Reading a binder against universal stress protein YxiE

What does a binder meet on this target? It meets a strand edge offering backbone hydrogen bonds, a nonpolar patch around an aromatic ring, and a helix lined with acidic side chains. The target is universal stress protein YxiE from Bacillales, a member of a family linked to bacterial stress survival. The binder is a 90-residue minibinder.

Target sequence: MFNKMLVAIDGSDMSAKALDAAVHLAKEQQAELSILHVGREAVVTTSSLTGIVYVPEHFIDEIRNEVKKEGLKILENAKEKAAEKGVQAETIYANGEPAHEILNHAKEKGVSLIVVGSRGISGLKEMMLGSVSHKVSQLSTCPVLIVR

Starting binder sequence: GKRLTVLLLGEPGMEEEIAALERRRQERLGGAPVDFMSMTPLSDAVAEKAVEVLAEDFHVVHQKFLADDPERNERAFEELLRQARAALAQ

Folding the sequences together gives this model.
Amino acid sequence: MFNKMLVAIDGSDMSAKALDAAVHLAKEQQAELSILHVGREAVVTTSSLTGIVYVPEHFIDEIRNEVKKEGLKILENAKEKAAEKGVQAETIYANGEPAHEILNHAKEKGVSLIVVGSRGISGLKEMMLGSVSHKVSQLSTCPVLIVR
Amino acid sequence: GKRLTVLLLGEPGMEEEIAALERRRQERLGGAPVDFMSMTPLSDAVAEKAVEVLAEDFHVVHQKFLADDPERNERAFEELLRQARAALAQ
């Protein structure tokens, strides 16, 4: 019996399917549902002739704020969809590496089930599992439902 | 004048491909006095914000690279180099 669920979403079609499944299960099980979105700045590399890249001091903060604004919109829409089906869900925004944050929040809340899509927004269509769903399923100490 | 920043914008999951493009641009631009930056933003809004903020302090040339479109990406890379060379000549 799953009484506490965490679903991770990133705004992709696959995460929307994961959300639908989690909401239906939470309603059927009368379970608590938390909806998590993990934002990241996505700055990959920097370089210069001198080896030191000059970046405006507020650059990271501005990017982080923009990423958070988008993440909060994703969470708001997901909460509304859950409410339309009669499920009051908590929303959680975190900044960081998605698999790490999913596992940490699942542990902190003592969830009995993690729900993720098979691929996220960055997943290659040729892969059965994206990097996030693969790592979460590999390292989780509770059941993981991967939705395709 | 503002210092030149060359920004490569990939899609999520393109981190390795973007790193390869950065190495190729070093070969093509040599030791030019420019800063290089790459990102794989999740949305156009994040990419637009990044360009906006950098432009406060830098002259920015940028190009977007798409997953699964290598021919377009090659054209974008050549256009990025053209833009950078033009900016350096000013």
């Amino acid at each position: 019996m799953f009484n506490k669920m965490l679903v991770a979403i990133d705004g992709s079609d696959m995460s929307a399917k994961a959300l639908d499944a989690a909401v239906h299960l939470a309603k059927e099980q009368q379970a608590e549902l938390s909806i998590l979105h993990v934002g990241r700045e996505a700055v990959v590399t920097t370089s210069s002739l001198t080896g030191i890249v000059y970046v405006p001091e507020h650059f990271i903060d501005e990017i982080r704020n923009e990423v958070k604004k988008e993440g909060l919109k994703i969470l708001e829409n997901a909460k509304e969809k859950a409410a339309e089906k009669g499920v009051q869900a908590e929303t959680i925004y975190a900044n960081g590496e998605p698999a790490h944050e999913i596992l940490n929040h699942a542990k902190e809340k003592g969830v009995s089930l993690i729900v993720v899509g098979s691929r996220g927004i960055s997943g290659l269509k040729e892969m059965m599992l994206g990097s996030v769903s693969h790592k979460v399923s590999q390292l989780s100490t509770c059941p993981v439902l991967i939705v395709r | 004048g503002k210092r030149l920043t060359v920004l490569l914008l990939g899609e999520p999951g393109m981190e390795e491909e973007i790193a390869a493009l950065e190495r190729r641009r070093q070969e093509r631009l040599g030791g030019a006095p420019v800063d290089f930056m790459s990102m794989t933003p999740l949305s156009d809004a994040v990419a637009e914000k990044a360009v906006e903020v950098l432009a406060e302090d830098f002259h920015v040339v940028h190009q977007k690279f798409l997953a699964d479109d290598p021919e377009r990406n090659e054209r974008a890379f050549e256009e990025l180099l053209r833009q950078a060379r033009a900016a350096l000549a000013q």

How does the starting binder cover this surface? Its strand, around Phe36 to Met39, pairs with the target's Val44 to Ser47. Its second helix lays Val46, Lys49, Ala50, Val53 and Leu54 against the target's Phe59, Glu62, Ile63, Glu66 and Val67. Phe58, in the loop after that helix, packs against the target's Tyr54 and Pro56. Nothing here has been tested at the bench: the structures, and every verdict on binding, are computer predictions. Each step below alters the running best, and a change is carried forward only if it is predicted to improve on it.

1. What happens with Glu22Lys + Ala50Pro? Glu22, on the binder's first helix, lightly touches the target's Thr45 and Ser47; Ala50, on the second, packs against the target's Phe59. The calculation strongly disfavors the pair, and the running best stays. Neither new side chain is placed reliably, so there are no contacts to interpret. Proline fits poorly inside a helix, which may be part of the trouble, but the two replacements are not separated.

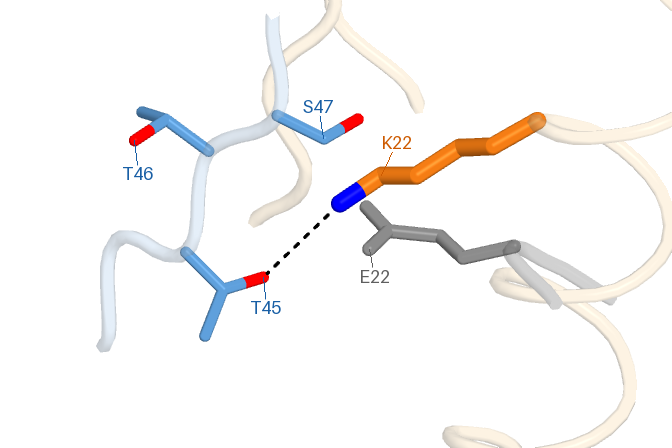
Glu22Lys in close-up, with the old side chain gray, the new one orange, and the target's Thr45, Thr46 and Ser47 blue. Throughout, dashed lines are the polar contacts of just the one model drawn; the text goes by what most predictions agree on, which may be fewer bonds.

2. Can the binder manage with less at two contact points, through Thr40Ser + Lys49Ala? Thr40, in a loop, shares a backbone hydrogen bond with the target's Ala42, while Lys49 lies along the target's Ile63 and Glu66. The pair is predicted to destabilize the complex, so the running best is kept. Ser40 loses that hydrogen bond and only brushes Val43; Ala49 still meets Glu66 but not Ile63. Alanine's short, uncharged side chain probably gives this acidic stretch less to hold, though Ser40 may share the blame.

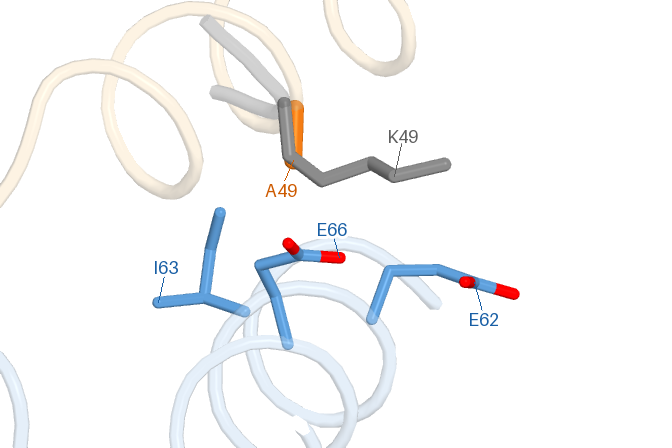
Lys49Ala beside the target's Glu62, Ile63 and Glu66.

3. What if position 49 keeps its positive charge, in Ala45Val + Lys49Arg? Ala45 sits on the same helix and grazes the target's Glu66 and Glu70; Lys49 touches Ile63 and Glu66. The calculation sees no real difference, and the running best stands. Arg49 forms a salt bridge with the target's Glu62 and rests on Glu66, while Val45 also packs on Glu66. The new charge pairing may offset the lost contact with Ile63.

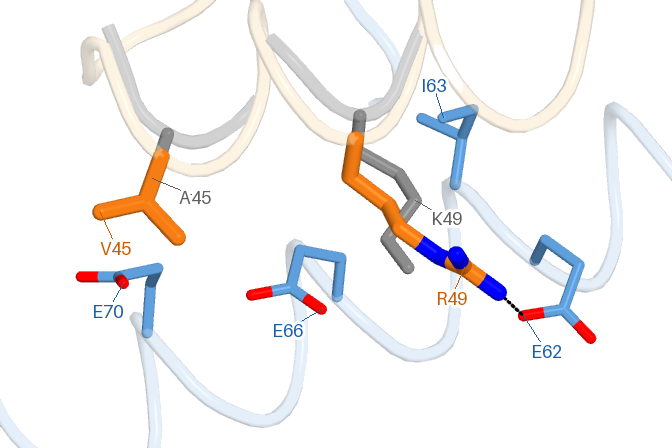
Lys49Arg and Ala45Val near the target's Glu62, Ile63, Glu66 and Glu70.

4. Does an aromatic ring help in the loop before the second helix? The replacement is Leu42Phe, where the leucine only grazes the target's Ile121. It is neutral by the calculation, so the running best does not change. Phe42 now packs on the target's Arg40, but the binder's Ser38 loses a hydrogen bond to Thr45. That gain and that loss may roughly cancel.

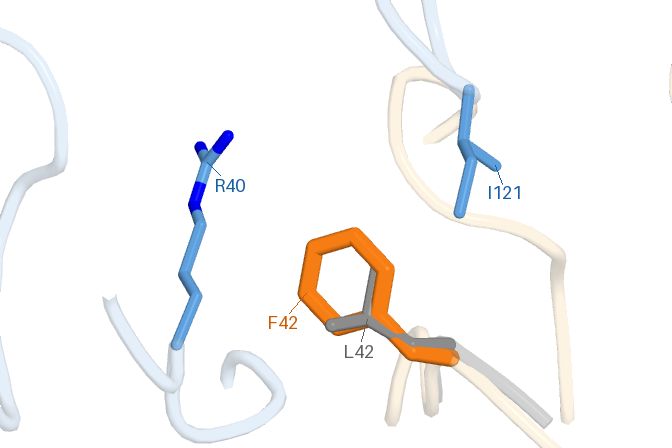
Leu42Phe with the target's Arg40 and Ile121.

5. How much does nonpolar shape matter in Glu22Leu + Val53Ile? Glu22 lightly touches the target's Thr45 and Ser47, and Val53, on the second helix, packs on His58, Phe59 and Glu62. The pair comes out level with the running best, which is retained. Leu22 makes no lasting contact with the target. Ile53 keeps Phe59 and Glu62 but gives up His58, and the binder's Glu56 loses its hydrogen bond to that histidine. Isoleucine is close to valine in size and character, which probably explains why so little changes.

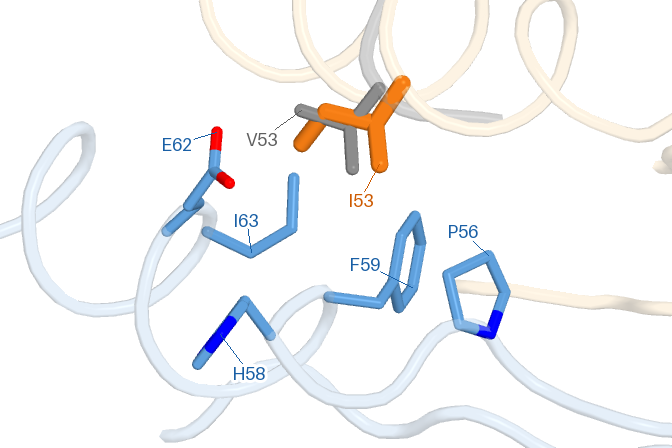
Val53Ile against the target's Pro56, His58, Phe59, Glu62 and Ile63.

6. What if two nonpolar contacts change shape together, as Met39Phe + Phe58Leu? Met39, on the strand, packs on the target's Val43 and Phe59; Phe58 packs on Tyr54 and Pro56. The calculation neither favors nor disfavors the pair, and the running best remains. Phe39 finds Ala42, Val44 and Ile63 instead, while Leu58 only skims Tyr54 and Pro56. The new packing at 39 may compensate for the weaker contact at 58.

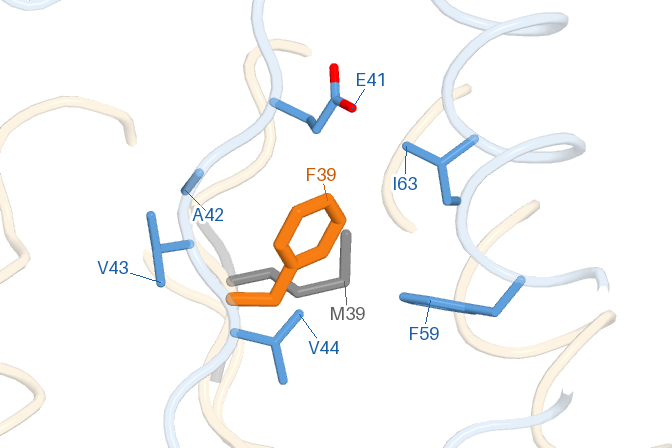
Met39Phe among the target's Glu41, Ala42, Val43, Val44, Phe59 and Ile63.

7. Does the strand need its phenylalanine? The step is Phe36Gln + Lys49Arg. Phe36 holds the target's Ser47 through a backbone hydrogen bond, and Lys49 lies on Ile63 and Glu66. The prediction is again a near tie, so nothing is carried forward. Gln36 keeps the backbone bond, which need not depend on the side chain. Arg49 makes its salt bridge with Glu62 once more, although the binder's Arg25 loses a hydrogen bond to Ser47.

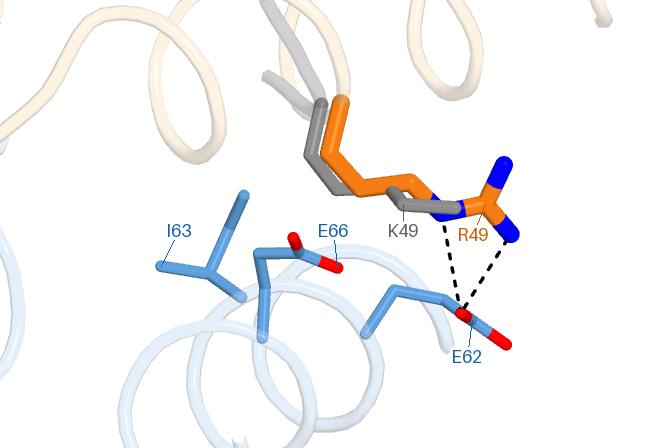
Lys49Arg with the target's Glu62, Ile63 and Glu66.

8. What do two loop replacements do together, Pro12Glu + Leu42Pro? Pro12 packs on the target's Ile121 and Ser122, and Leu42 grazes Ile121. The pair is favored by the calculation, and both replacements enter the running best. Glu12 forms a salt bridge with the target's Arg40, and Pro42 packs on Val67. Opposite charges meeting at Arg40 offer a likely reason, but this step alone cannot divide the credit.

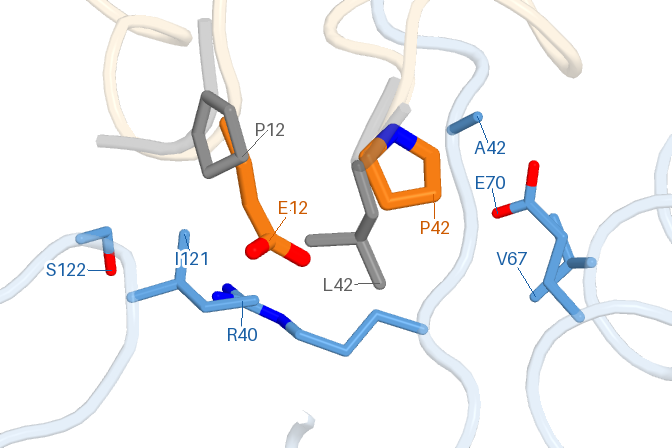
Pro12Glu and Leu42Pro with the target's Arg40, Ala42, Val67, Glu70, Ile121 and Ser122.

9. Would larger nonpolar groups improve the strand and its neighboring loop, as Met37Phe + Pro41Leu? Met37 packs on the target's Thr46, Val55 and Phe59; Pro41 lightly touches Ala42. The pair is disfavored by the calculation, and the running best holds. Phe37 reaches Val53 but leaves Phe59, and Leu41 makes only light contacts. The binder's Ser38 also loses hydrogen bonds to Val44 and Thr45, a possible cost that cannot be assigned to either replacement.

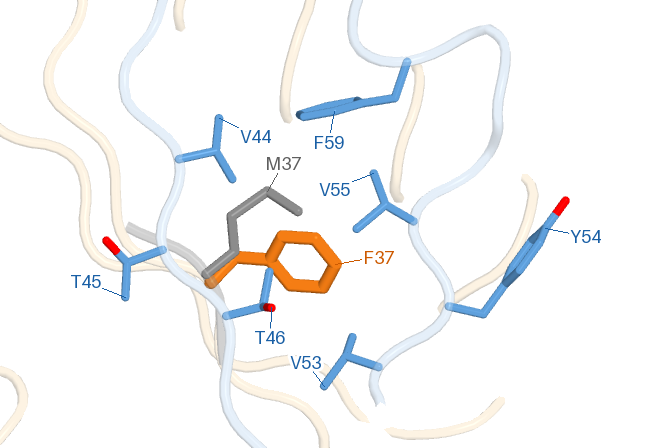
Met37Phe with the target's Val44, Thr45, Thr46, Val53, Tyr54, Val55 and Phe59.

10. Is the polar side chain of Ser38 essential? Ser38Met tests it alone. The serine's backbone bonds with the target's Val44 and Thr45, and its side chain adds hydrogen bonds to Thr45. The calculation calls the change neutral, so the running best is untouched. Met38 keeps the backbone bonds and packs on the same two residues. That nonpolar contact may make up for the lost polar ones.

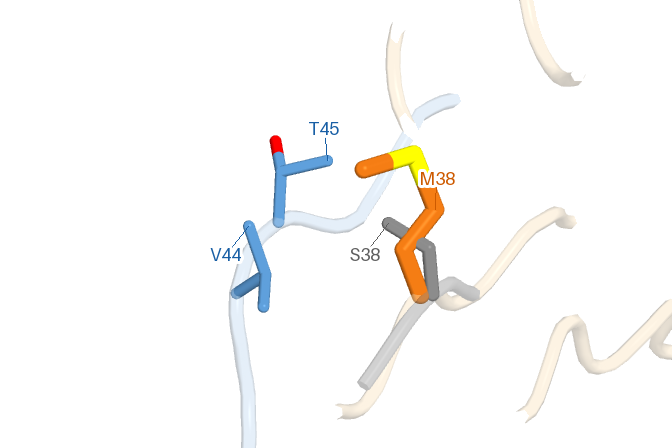
Ser38Met beside the target's Val44 and Thr45.

11. What if two nonpolar side chains become shorter, in Met39Val + Leu54Val? Met39 now reaches the target's Ala42, Val43, Phe59 and Ile63, while Leu54, on the second helix, packs on Phe59. The complex is predicted to be destabilized, and the running best survives. Both valines still touch Phe59, but Val39 no longer meets Ala42, Val43 or Ile63. Less nonpolar bulk is a plausible cause, with the share of each replacement unknown.

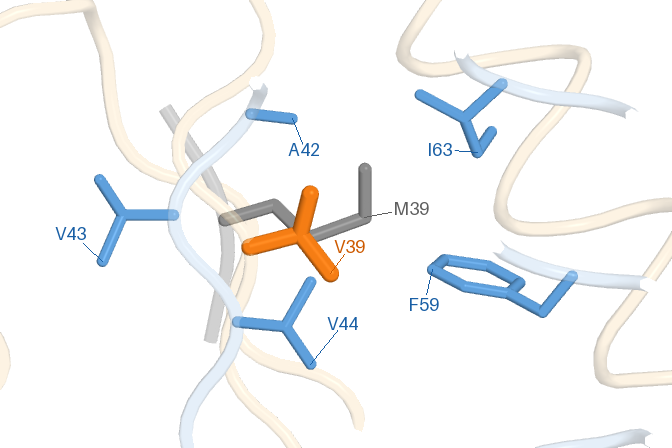
Met39Val with the target's Ala42, Val43, Val44, Phe59 and Ile63.

12. Can position 37 use an aromatic ring that also carries a polar group? Here Met37Tyr stands alone, replacing a methionine that touches the target's Thr46, Val55 and Phe59. By the calculation it changes little, and it is not carried forward. Tyr37 keeps Thr46 and Phe59 and hydrogen-bonds to the backbone of the target's Tyr54. It loses Val55, however, and the binder's Met39 lets go of Phe59, so gains and losses may balance.

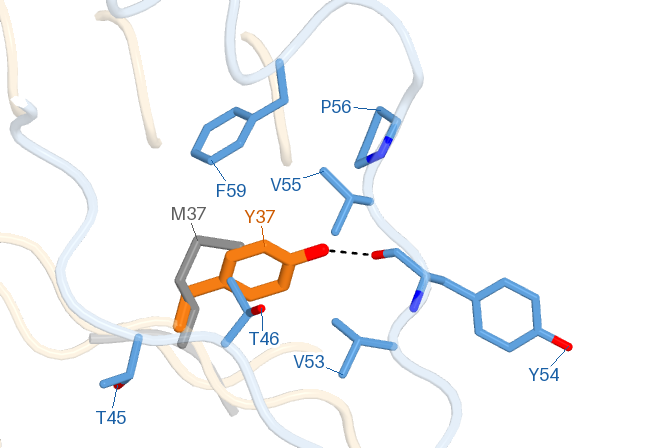
Met37Tyr among the target's Thr45, Thr46, Val53, Tyr54, Val55, Pro56 and Phe59.

13. What do two tyrosines do, one on the strand and one on the helix, as Phe36Tyr + Ala50Tyr? Phe36 makes its backbone bond with the target's Ser47, and Ala50 packs on Phe59. The pair is strongly disfavored by the calculation, and the running best stays. The model gives neither tyrosine a dependable position. Tyrosine is far larger than alanine, so crowding at position 50 is a reasonable suspicion, not a demonstrated cause.

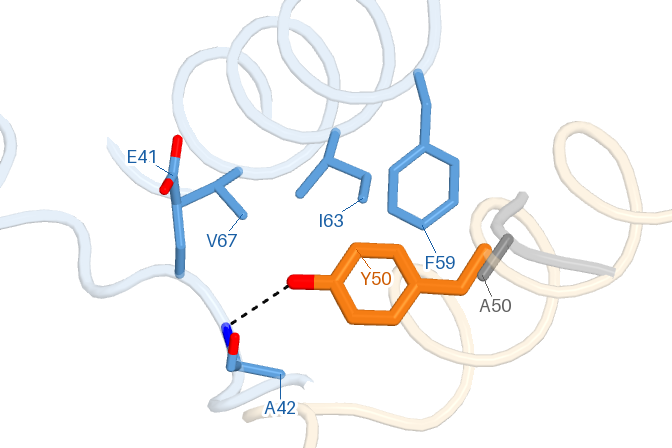
Ala50Tyr near the target's Glu41, Ala42, Phe59, Ile63 and Val67.

14. What does a single hydroxyl group do at the end of the second helix? In Phe58Tyr, the old ring packs on the target's Pro56. The replacement is predicted to stabilize the complex, and it joins the running best. Tyr58 packs on the target's Tyr54 and hydrogen-bonds to that residue's backbone. The likely reason is that tyrosine keeps an aromatic ring while adding a polar group.

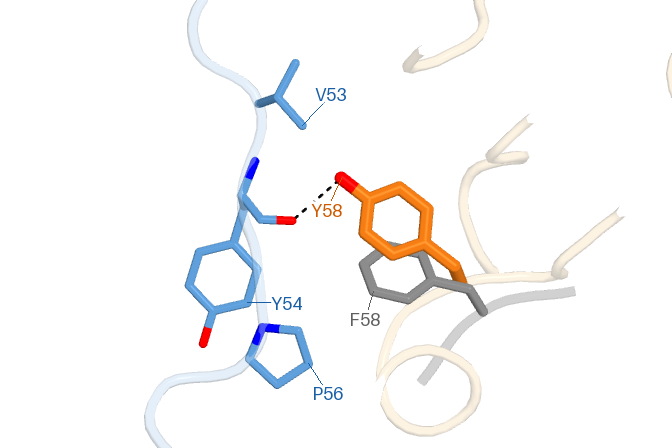
Phe58Tyr with the target's Val53, Tyr54 and Pro56.

15. Can charge help at the edge of the interface, through Gln26Arg + Gly31Asp? Gln26, on the first helix, has no lasting contact with the target, and Gly31, in a loop, grazes Leu49. The calculation disfavors the pair, so the running best is kept. Arg26 barely reaches Ser47, and Asp31 still only grazes Leu49. These contacts do not clearly explain the loss.

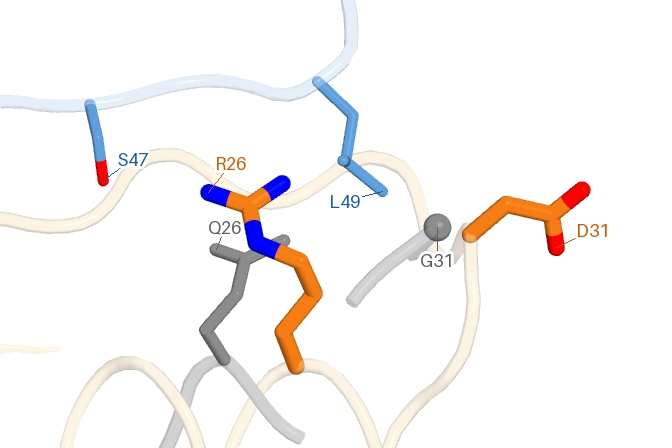
Gly31Asp and Gln26Arg with the target's Ser47 and Leu49.

16. Is proline really useful at position 42? Pro42Leu restores the original leucine while Glu12 and Tyr58 stay in place. Pro42 lightly touches the target's Val67 and Glu70. The reversal is predicted to destabilize the complex, and the running best keeps its proline. Leu42 packs on Arg40, and several contacts appear elsewhere, so contacts alone do not account for the result. Proline's rigidity may suit this loop.

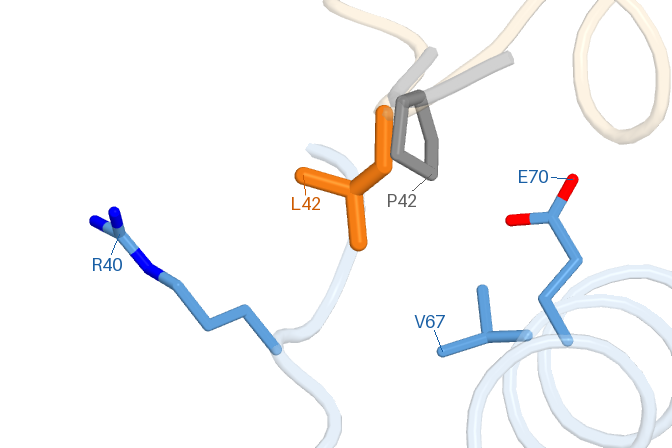
Pro42Leu with the target's Arg40, Val67 and Glu70.

17. Does Arg26 fare better with a different partner, in Gly10Tyr + Gln26Arg? Neither Gly10, in a loop, nor Gln26 has a lasting contact with the target. The pair is disfavored by the calculation, and the running best stands. Arg26 now packs on the target's Leu49, yet Tyr10 touches nothing steadily and the binder's Tyr58 loses its packing on Tyr54. That loss may matter, but the cause remains uncertain.

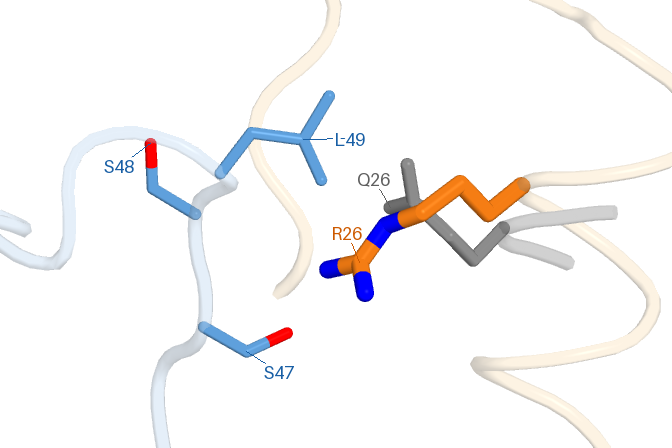
Gln26Arg near the target's Ser47, Ser48 and Leu49, with the old binder laid onto the new pose.

Which design finishes best? It is the start with Pro12Glu + Leu42Pro + Phe58Tyr, and the calculation favors it over the start by a large margin.

Final binder sequence: GKRLTVLLLGEEGMEEEIAALERRRQERLGGAPVDFMSMTPPSDAVAEKAVEVLAEDYHVVHQKFLADDPERNERAFEELLRQARAALAQ

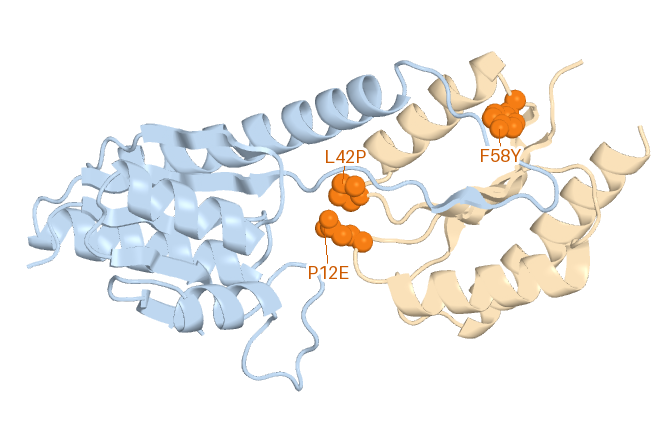
The whole final complex, with the target pale blue, the binder pale orange, and the side chains that differ from the start shown as orange spheres.

What, then, does this target want from a binder? The predictions favor a strand whose backbone pairs with the target's Thr45 and Ser47. Side chains there have some freedom: Ser38Met is neutral alone, and Phe36Gln is tolerated in a pair. At 39, a long or broad nonpolar group seems to suit the patch around Phe59 better than valine, though both tests there are pairs.

On the second helix, position 49 suits a long, positively charged side chain facing Glu62 and Glu66; lysine and arginine come out alike, while alanine falls behind in a pair. Val46, Val53 and Leu54 supply nonpolar contact, and isoleucine is tolerated at 53. Position 50 probably needs to stay small, since proline and tyrosine both appear in strongly disfavored pairs.

The clearest single preferences are tyrosine over phenylalanine at 58, facing Tyr54, and proline over leucine at 42. An acidic residue at 12 can pair with Arg40, but its own share of the gain is unproven. What is best avoided? The predictions advise against arginine at 26, which appears in two disfavored pairs, and against assuming that an added contact always means tighter predicted binding.